# Shaping a minibinder for a LysR substrate-binding domain

A tryptophan sits in a loop at one side of this binding site, offering its broad ring to an approaching partner. Nearby lie an exposed strand edge and a helical surface. The target is a LysR substrate-binding domain-containing protein from Pseudomonadota, and the partner is a 65-residue minibinder.

Target sequence: MPRISTCNPCGCFCWPPSTKVWANTSAVVQFLPRDLAQFLSHNRQVRISLEEALSEATIDAVETGRADIGVFADNVPAPGLETFAYRTDQLVLLVPPDHPLAGLDTIAFVDTLDFDYVALNQGSSLLRRLTDAAHRASKVLNVRIQVSSFDGICRMIEAGLGIGVLPRAAVRPELLGAGLRAIELSDAWARRTLYLGVKSRGGLAPEALRLFEFLSGQPPVG

Starting binder: GYDYLYIYLYPADGPDTDDPDNADIMIRIRLPSELADRVARARRRAMEEFFPDYRVRIRRRHDHQ

In silico complex, binder last:
Amino acid sequence: MPRISTCNPCGCFCWPPSTKVWANTSAVVQFLPRDLAQFLSHNRQVRISLEEALSEATIDAVETGRADIGVFADNVPAPGLETFAYRTDQLVLLVPPDHPLAGLDTIAFVDTLDFDYVALNQGSSLLRRLTDAAHRASKVLNVRIQVSSFDGICRMIEAGLGIGVLPRAAVRPELLGAGLRAIELSDAWARRTLYLGVKSRGGLAPEALRLFEFLSGQPPVG
Amino acid sequence: GYDYLYIYLYPADGPDTDDPDNADIMIRIRLPSELADRVARARRRAMEEFFPDYRVRIRRRHDHQ
Repeated sequence: MPRISTCNPCGCFCWPPSTKVWANTSAVVQFLPRDLAQFLSHNRQVRISLEEALSEATIDAVETGRADIGVFADNVPAPGLETFAYRTDQLVLLVPPDHPLAGLDTIAFVDTLDFDYVALNQGSSLLRRLTDAAHRASKVLNVRIQVSSFDGICRMIEAGLGIGVLPRAAVRPELLGAGLRAIELSDAWARRTLYLGVKSRGGLAPEALRLFEFLSGQPPVG
Repeated sequence: GYDYLYIYLYPADGPDTDDPDNADIMIRIRLPSELADRVARARRRAMEEFFPDYRVRIRRRHDHQ
């Protein structure tokens, strides 16, 4: 059973044996809370430790055994893991009210590049995906402001400091009510698959295997 | 610097305790210290929405690395 100790001779945090999940921000914010709540309603004895981290760190944690299950984006290779599709999300362009692009329902990413961007800090897989897409179009992503969270992106766009790309689910409903527009990106790469990864299904403890089977929709291993 | 947020979910029908050993879920997030309060409030609202049968407690620790 996982535990966090605040009193320990070595002074370290000890989380007792549990199912250890590492996941990227999109999974933690959008999908895992509802799925975990449903799982726990029928599995009251299971304890879950969830770490929010970048996809790369998540993959490494599963490969090294620090996590039982990882949830990560499709743009990061995980050749040492068994991987299974989990969820799909959609990237959108968020623009302030009355922006020249605000009347559109969809747009190609390349057609947004004449405007200043608010983006996540370096090291995020999303910023890398946008930078790579601009580069493939022989264009430059003009990042005016970098922030560390999707909430930060939204706040800067609301203040009129630029436009930005983020998962649709990260756009809070109150911003849409305030007149900001979330415009779907038409690019194929803007539809993202989030994967579940495990080192080996046969190596999972029974509780971790049950969680994996629930999250993946895979039948019980015989 | 950086801080850790630890978000603990305790069953509402369980003991009224803040002992981490009684939590069903612990979520750990490492983030810049200047964002910790804002993110903590946002995550509390989200967890309360998704886990209505749970009590939510958040602890913050400075990462000295």

Nothing here has been measured at the bench: structures and binding outcomes alike are computed. Each variant is compared with the baseline, the best design so far, and its mutations carry forward only if it becomes the new baseline. Target residues are labelled as such, and all others belong to the binder.

1. Problem: F50, in the binder's helix, rests against target P33 and R34. What does F50Q do? Solution: Predicted binding is stronger, and this becomes the baseline. The glutamine only grazes target V29, Q30 and R34, so contacts do not explain the gain. A flexible chain may fit here more easily than a rigid ring.

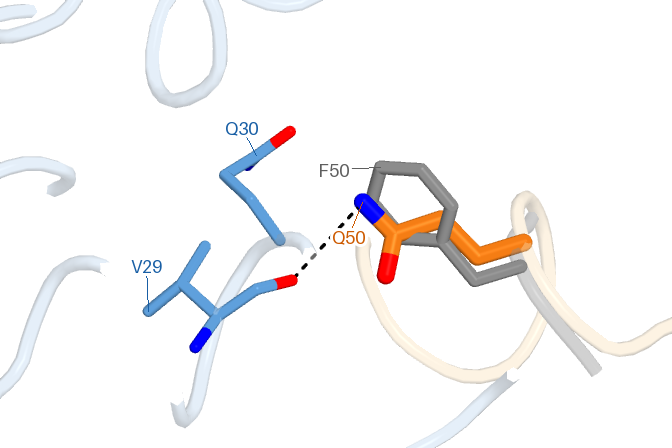
F50Q beside target V29 and Q30, with the old side chain gray, the new one orange and target residues blue. Only one of the repeated predictions is pictured each time, with dashes for its possible hydrogen bonds; the text counts only contacts that most of the models share.

2. Problem: I25, on the binder's second strand, contacts target L36 and L40. What happens when I25V shortens it? Solution: The variant scores about level with the baseline and is set aside. Valine lightly brushes target W15, L40 and I48, while D13 gains a salt bridge to target R44. The extra carbon appears dispensable.

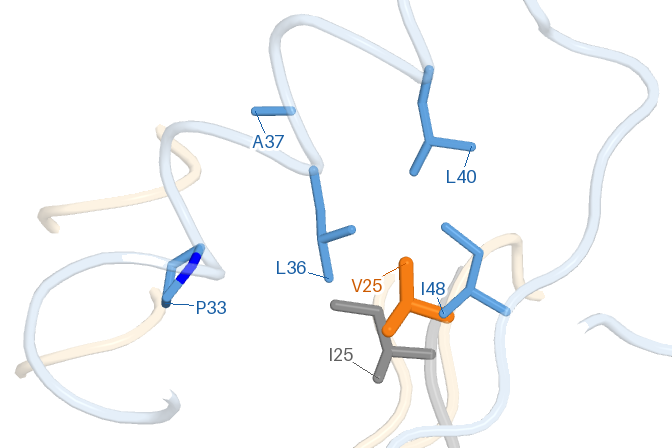
I25V with target L36, L40 and I48.

3. Problem: M26, on the same strand, forms backbone hydrogen bonds with target I48 and L50. How does M26Y fare? Solution: Predicted binding is far weaker. No reliable bound arrangement emerges, so the cause is uncertain, but tyrosine may be too bulky beside the paired strands.

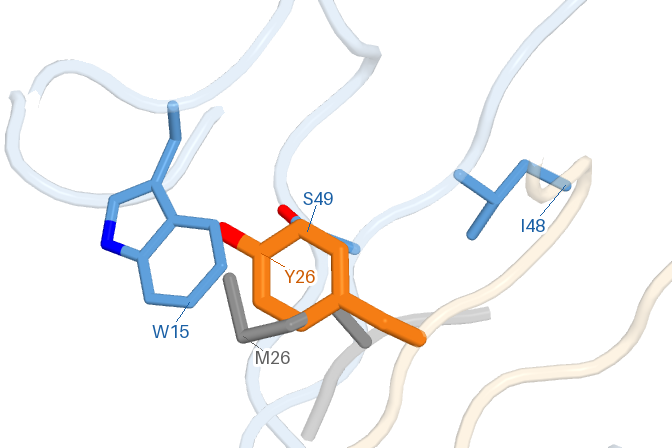
M26Y with target W15, I48 and S49.

4. Problem: R28 continues the backbone pairing of M26, bonding to target L50 and E52, while its side chain lies against target E51 in a salt bridge. What comes of M26Y+R28Y? Solution: The pair scores far below the baseline, and the binder cannot be placed with confidence. M26Y is very costly alone, so the share due to R28Y is unknown.

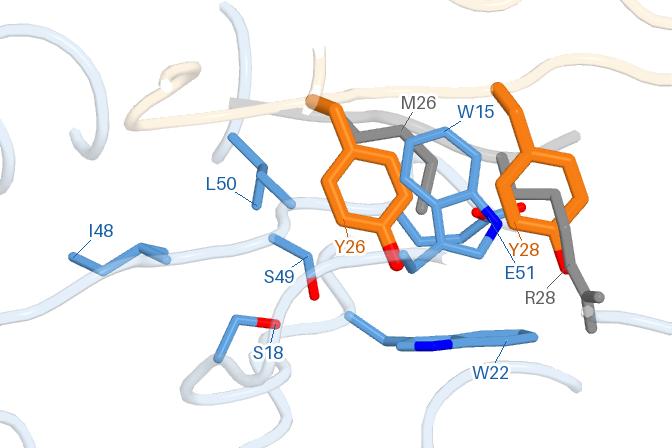
M26Y+R28Y with target W15, I48, L50 and E51.

5. Problem: R45, in the binder's helix, has no lasting contact with the target. Does reversing its charge with R45D matter? Solution: Predicted binding is essentially unchanged, and R45 stays. Aspartate finds no steady partner either, which probably explains the indifference, although D13 picks up a salt bridge to target R44.

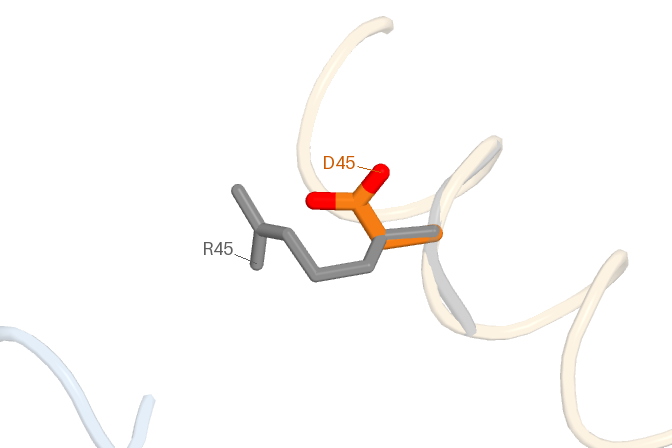
R45D, with no target residue near enough to be drawn.

6. Problem: What does R28F do to the strand position that pairs with target L50 and E52 and forms a salt bridge with target E51? Solution: It makes predicted binding far weaker. There is no trustworthy pose to inspect, but a likely cause is that phenylalanine has no positive charge to offer the glutamate.

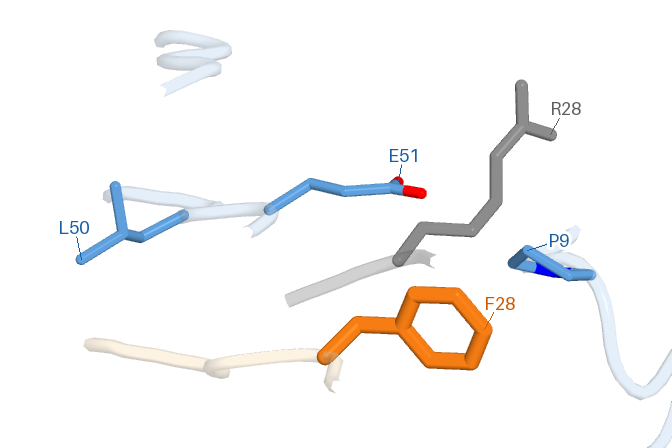
R28F with target P9, L50 and E51.

7. Problem: M47, in the binder's helix, just reaches target V28 and P33. How does M47L compare? Solution: It scores above the baseline and is carried forward with F50Q. Leucine settles against target P33, and R38 no longer sits near the like charge of target R155. The branched side chain plausibly makes a snugger partner for the nonpolar proline ring.

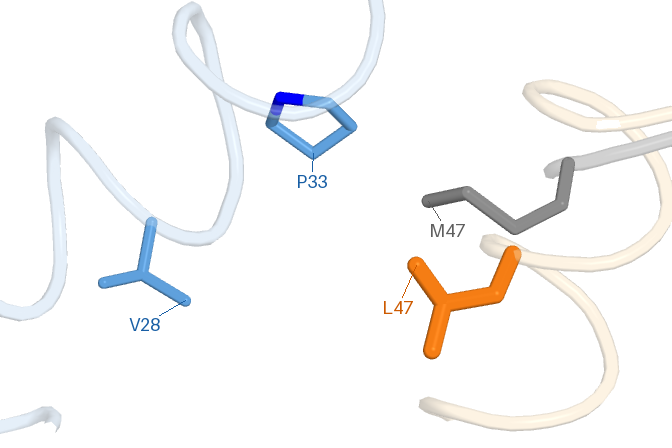
M47L with target V28 and P33.

8. Problem: P20, in a binder loop, leans on target W15, and R28 holds its salt bridge to target E51. What follows from P20V+R28F? Solution: Predicted binding is much weaker. V20 only skims target W15 and R47. F28 keeps the backbone bonds and touches target E51 without the charge pairing, and I29 loses contact with target E52. Either mutation could contribute.

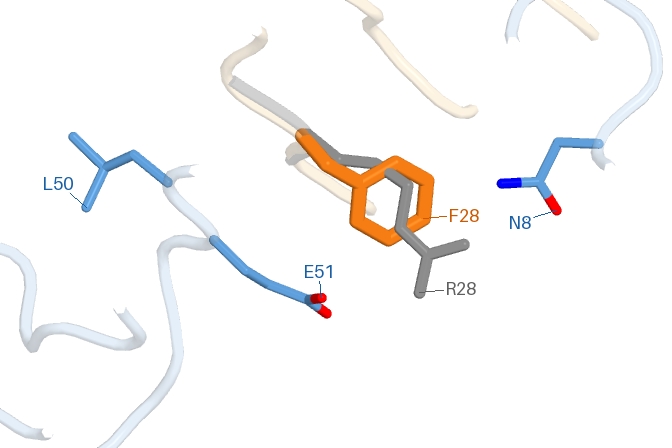
R28F with target N8, L50 and E51.

9. Problem: With L47 in place and P20 untouched, what is the effect of R28F alone on the salt-bridge partner of target E51? Solution: The variant falls far below the baseline. The backbone bonds to target L50 and E52 survive, but the binder shifts, the salt bridge disappears and I29 comes away from target E52. Arginine seems to help hold the strand in position.

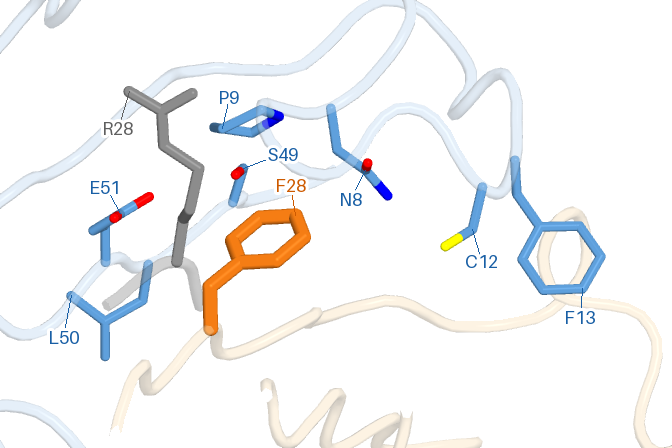
R28F with target P9, F13, S49, L50 and E51.

10. Problem: In this baseline, M26 lies against target W15 as well as pairing with the target strand. What does M26Q change? Solution: Predicted binding becomes far weaker. Glutamine keeps the backbone bonds but contacts target S49 instead, and both Y8 and A23 lose their hold on target W15. A polar amide probably disrupts the nonpolar cluster around that ring.

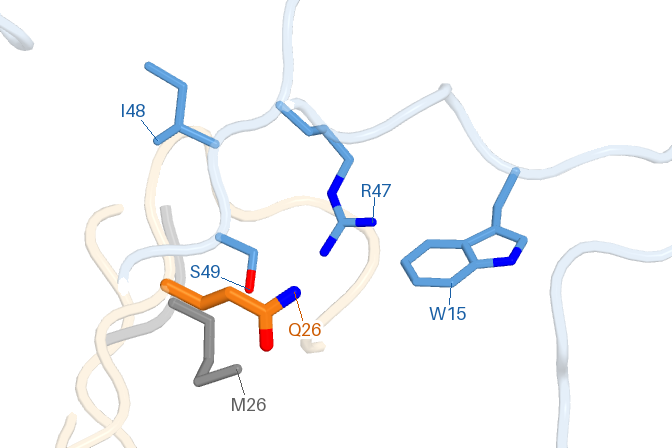
M26Q with target W15, R47, I48 and S49.

11. Problem: F51, in the loop after the binder's helix, touches target P33 and A37. Where does F51V land? Solution: It scores far above the baseline and takes its place. Valine keeps both contacts, while D24 now meets target L40, R43 meets target V29 and Q50 meets target R34. The smaller side chain likely lets the surrounding surface seat more closely.

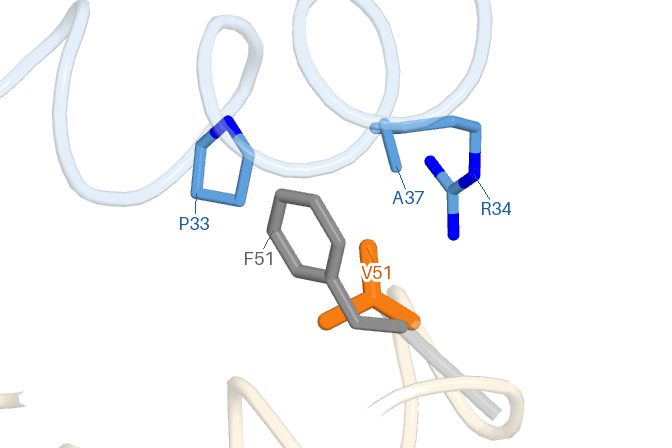
F51V with target P33, R34 and A37.

12. Problem: L31, on the binder's second strand, grazes target D151, and R38, in its helix, now forms a salt bridge with target E158. How does L31V+R38E perform? Solution: Predicted binding is stronger, and both mutations join the baseline. V31 still only brushes target D151. E38 pairs with target R172, which V39 also now contacts, while I25 loses target L36. The new charge pair is a plausible cause, but neither mutation is tested alone.

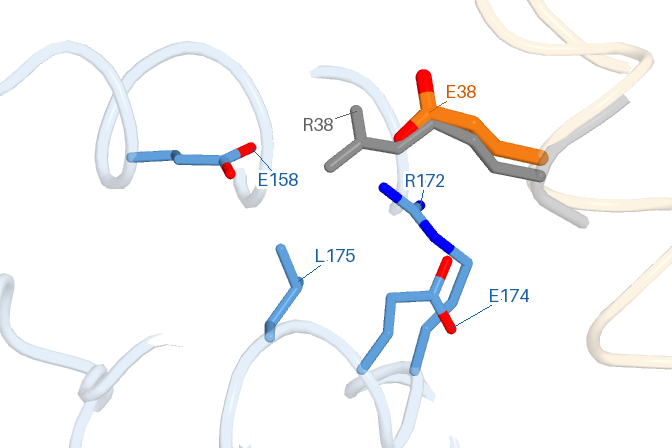
R38E with target E158, R172, E174 and L175.

13. Problem: D24, on the binder's second strand, touches target L40 and shares a backbone hydrogen bond with target I48. What if D24G removes its side chain? Solution: Predicted binding holds about steady, and the baseline stands. Glycine keeps the bond but loses the side-chain contact, while I25 regains target L36. The backbone may be what counts here.

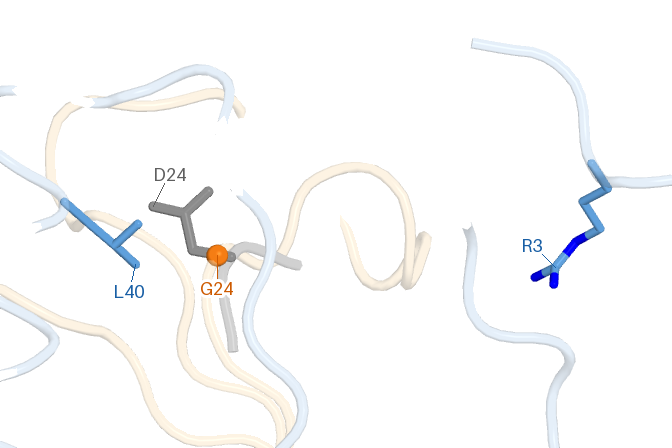
D24G with target R3 and L40.

14. Problem: D13, in a binder loop, now makes only glancing contact with target R44. What does neutralizing it with D13N do? Solution: The two designs score about the same, so D13 remains. Asparagine has no persistent target contact, suggesting that the salt bridge seen in some variants adds little.

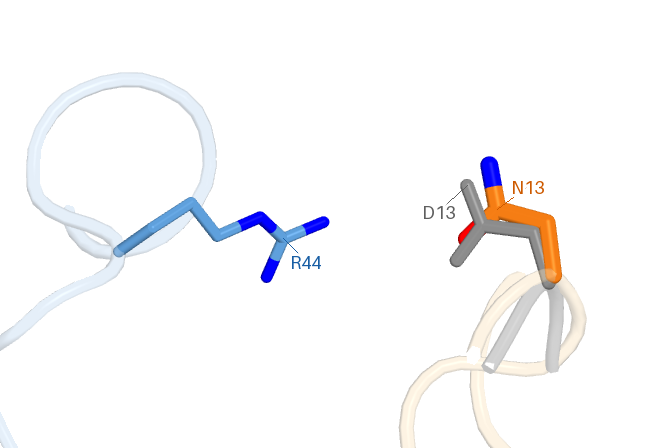
D13N with target R44.

15. Problem: M26 sits against target W15 and bonds to the backbone of target I48 and L50. How is M26I received? Solution: Predicted binding is comparable, and methionine is retained. Isoleucine preserves those contacts and adds target F13, while I25 regains target L36. Taken with tyrosine and glutamine, this points to a preference for a medium-sized hydrophobic side chain.

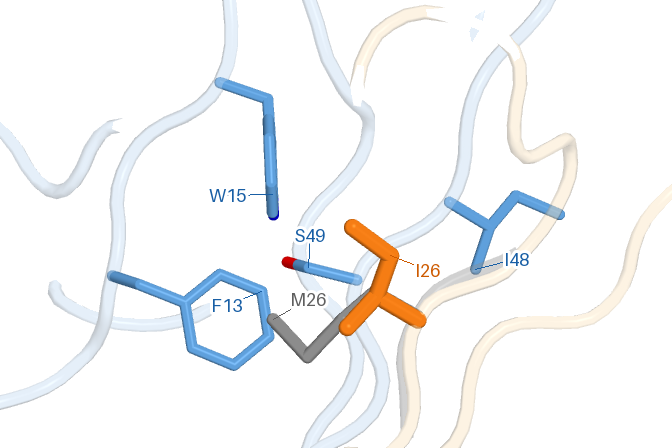
M26I with target F13, W15, I48 and S49.

16. Problem: I27, on the binder's second strand, contacts target L50. R43, in its helix, lies on target V29 and forms a salt bridge with target E52. What results from I27A+R43K? Solution: The variant scores below the baseline. A27 still touches target L50, and K43 keeps the salt bridge but loses target V29. Contacts from L35 to target R155 and V39 to target R172 also go, as does the Q50 hydrogen bond to target R34, though I25 regains target L36. Smaller side chains may loosen the fit, but their effects cannot be separated.

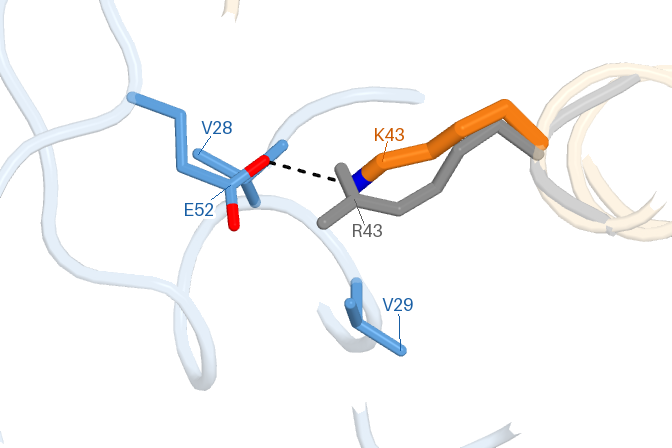
R43K with target V28, V29 and E52.

17. Problem: D21, in a binder loop, touches target P16 and makes a backbone hydrogen bond to target R47. Does lengthening it with D21E have an effect? Solution: Predicted binding hardly moves, and the mutation is not kept. Glutamate makes the same contacts, which apparently tolerate either length.

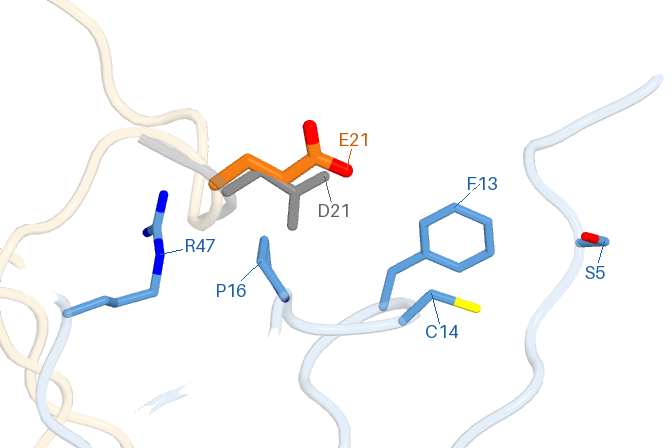
D21E with target F13, P16 and R47.

18. Problem: N22, in a binder loop, skims target R47. Q50 now rests on target P33 and R34 and hydrogen-bonds to the backbone of target V29 and R34. What about N22D+Q50M? Solution: It roughly ties with the baseline, which stays. D22 remains at the fringe of target R47. M50 lies against target Q30, P33 and R34 without the hydrogen bonds, and V39 loses target D151. Methionine's packing may make up for the missing bonds.

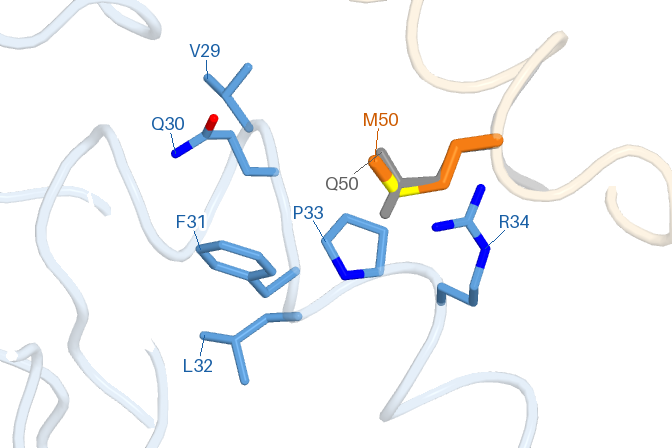
Q50M with target V29, Q30, P33 and R34.

The best design carries L31V+R38E+M47L+Q50 in place of F50, together with F51V. Its predicted binding is far stronger than the start's, and its interface is modelled with confidence.

Final binder: GYDYLYIYLYPADGPDTDDPDNADIMIRIRVPSELADEVARARRRALEEQVPDYRVRIRRRHDHQ

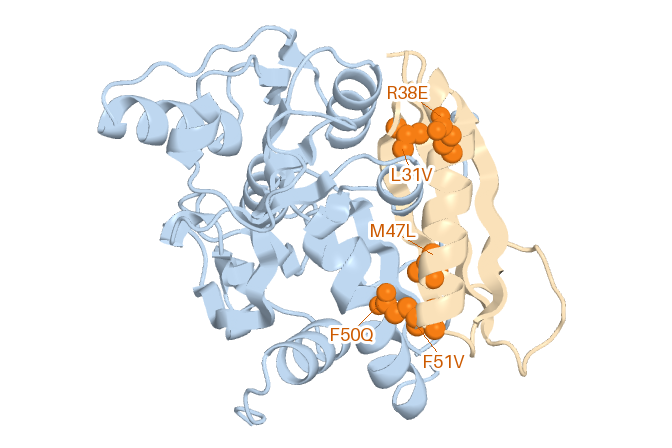
The final complex, with the target pale blue, the binder pale orange and side chains that differ from the start as orange spheres.

What does this target want from a binder? The predictions favor a strand whose backbone, at positions 24, 26 and 28, pairs with target I48, L50 and E52. Along it they favor methionine or isoleucine at 26, against target W15, and arginine at 28, opposite target E51.

Around target P33, they favor leucine at 47, a flexible chain such as glutamine at 50 and a compact valine at 51. Glutamate at 38 facing target R172, together with valine at 31, is favored as a pair, as is keeping I27 and R43. Positions 13, 21, 24, 25 and 45 tolerate the mutations tried. The choices to avoid, by these predictions, are tyrosine or glutamine at 26, an aromatic ring in place of R28, and bulky phenylalanine at 50 or 51.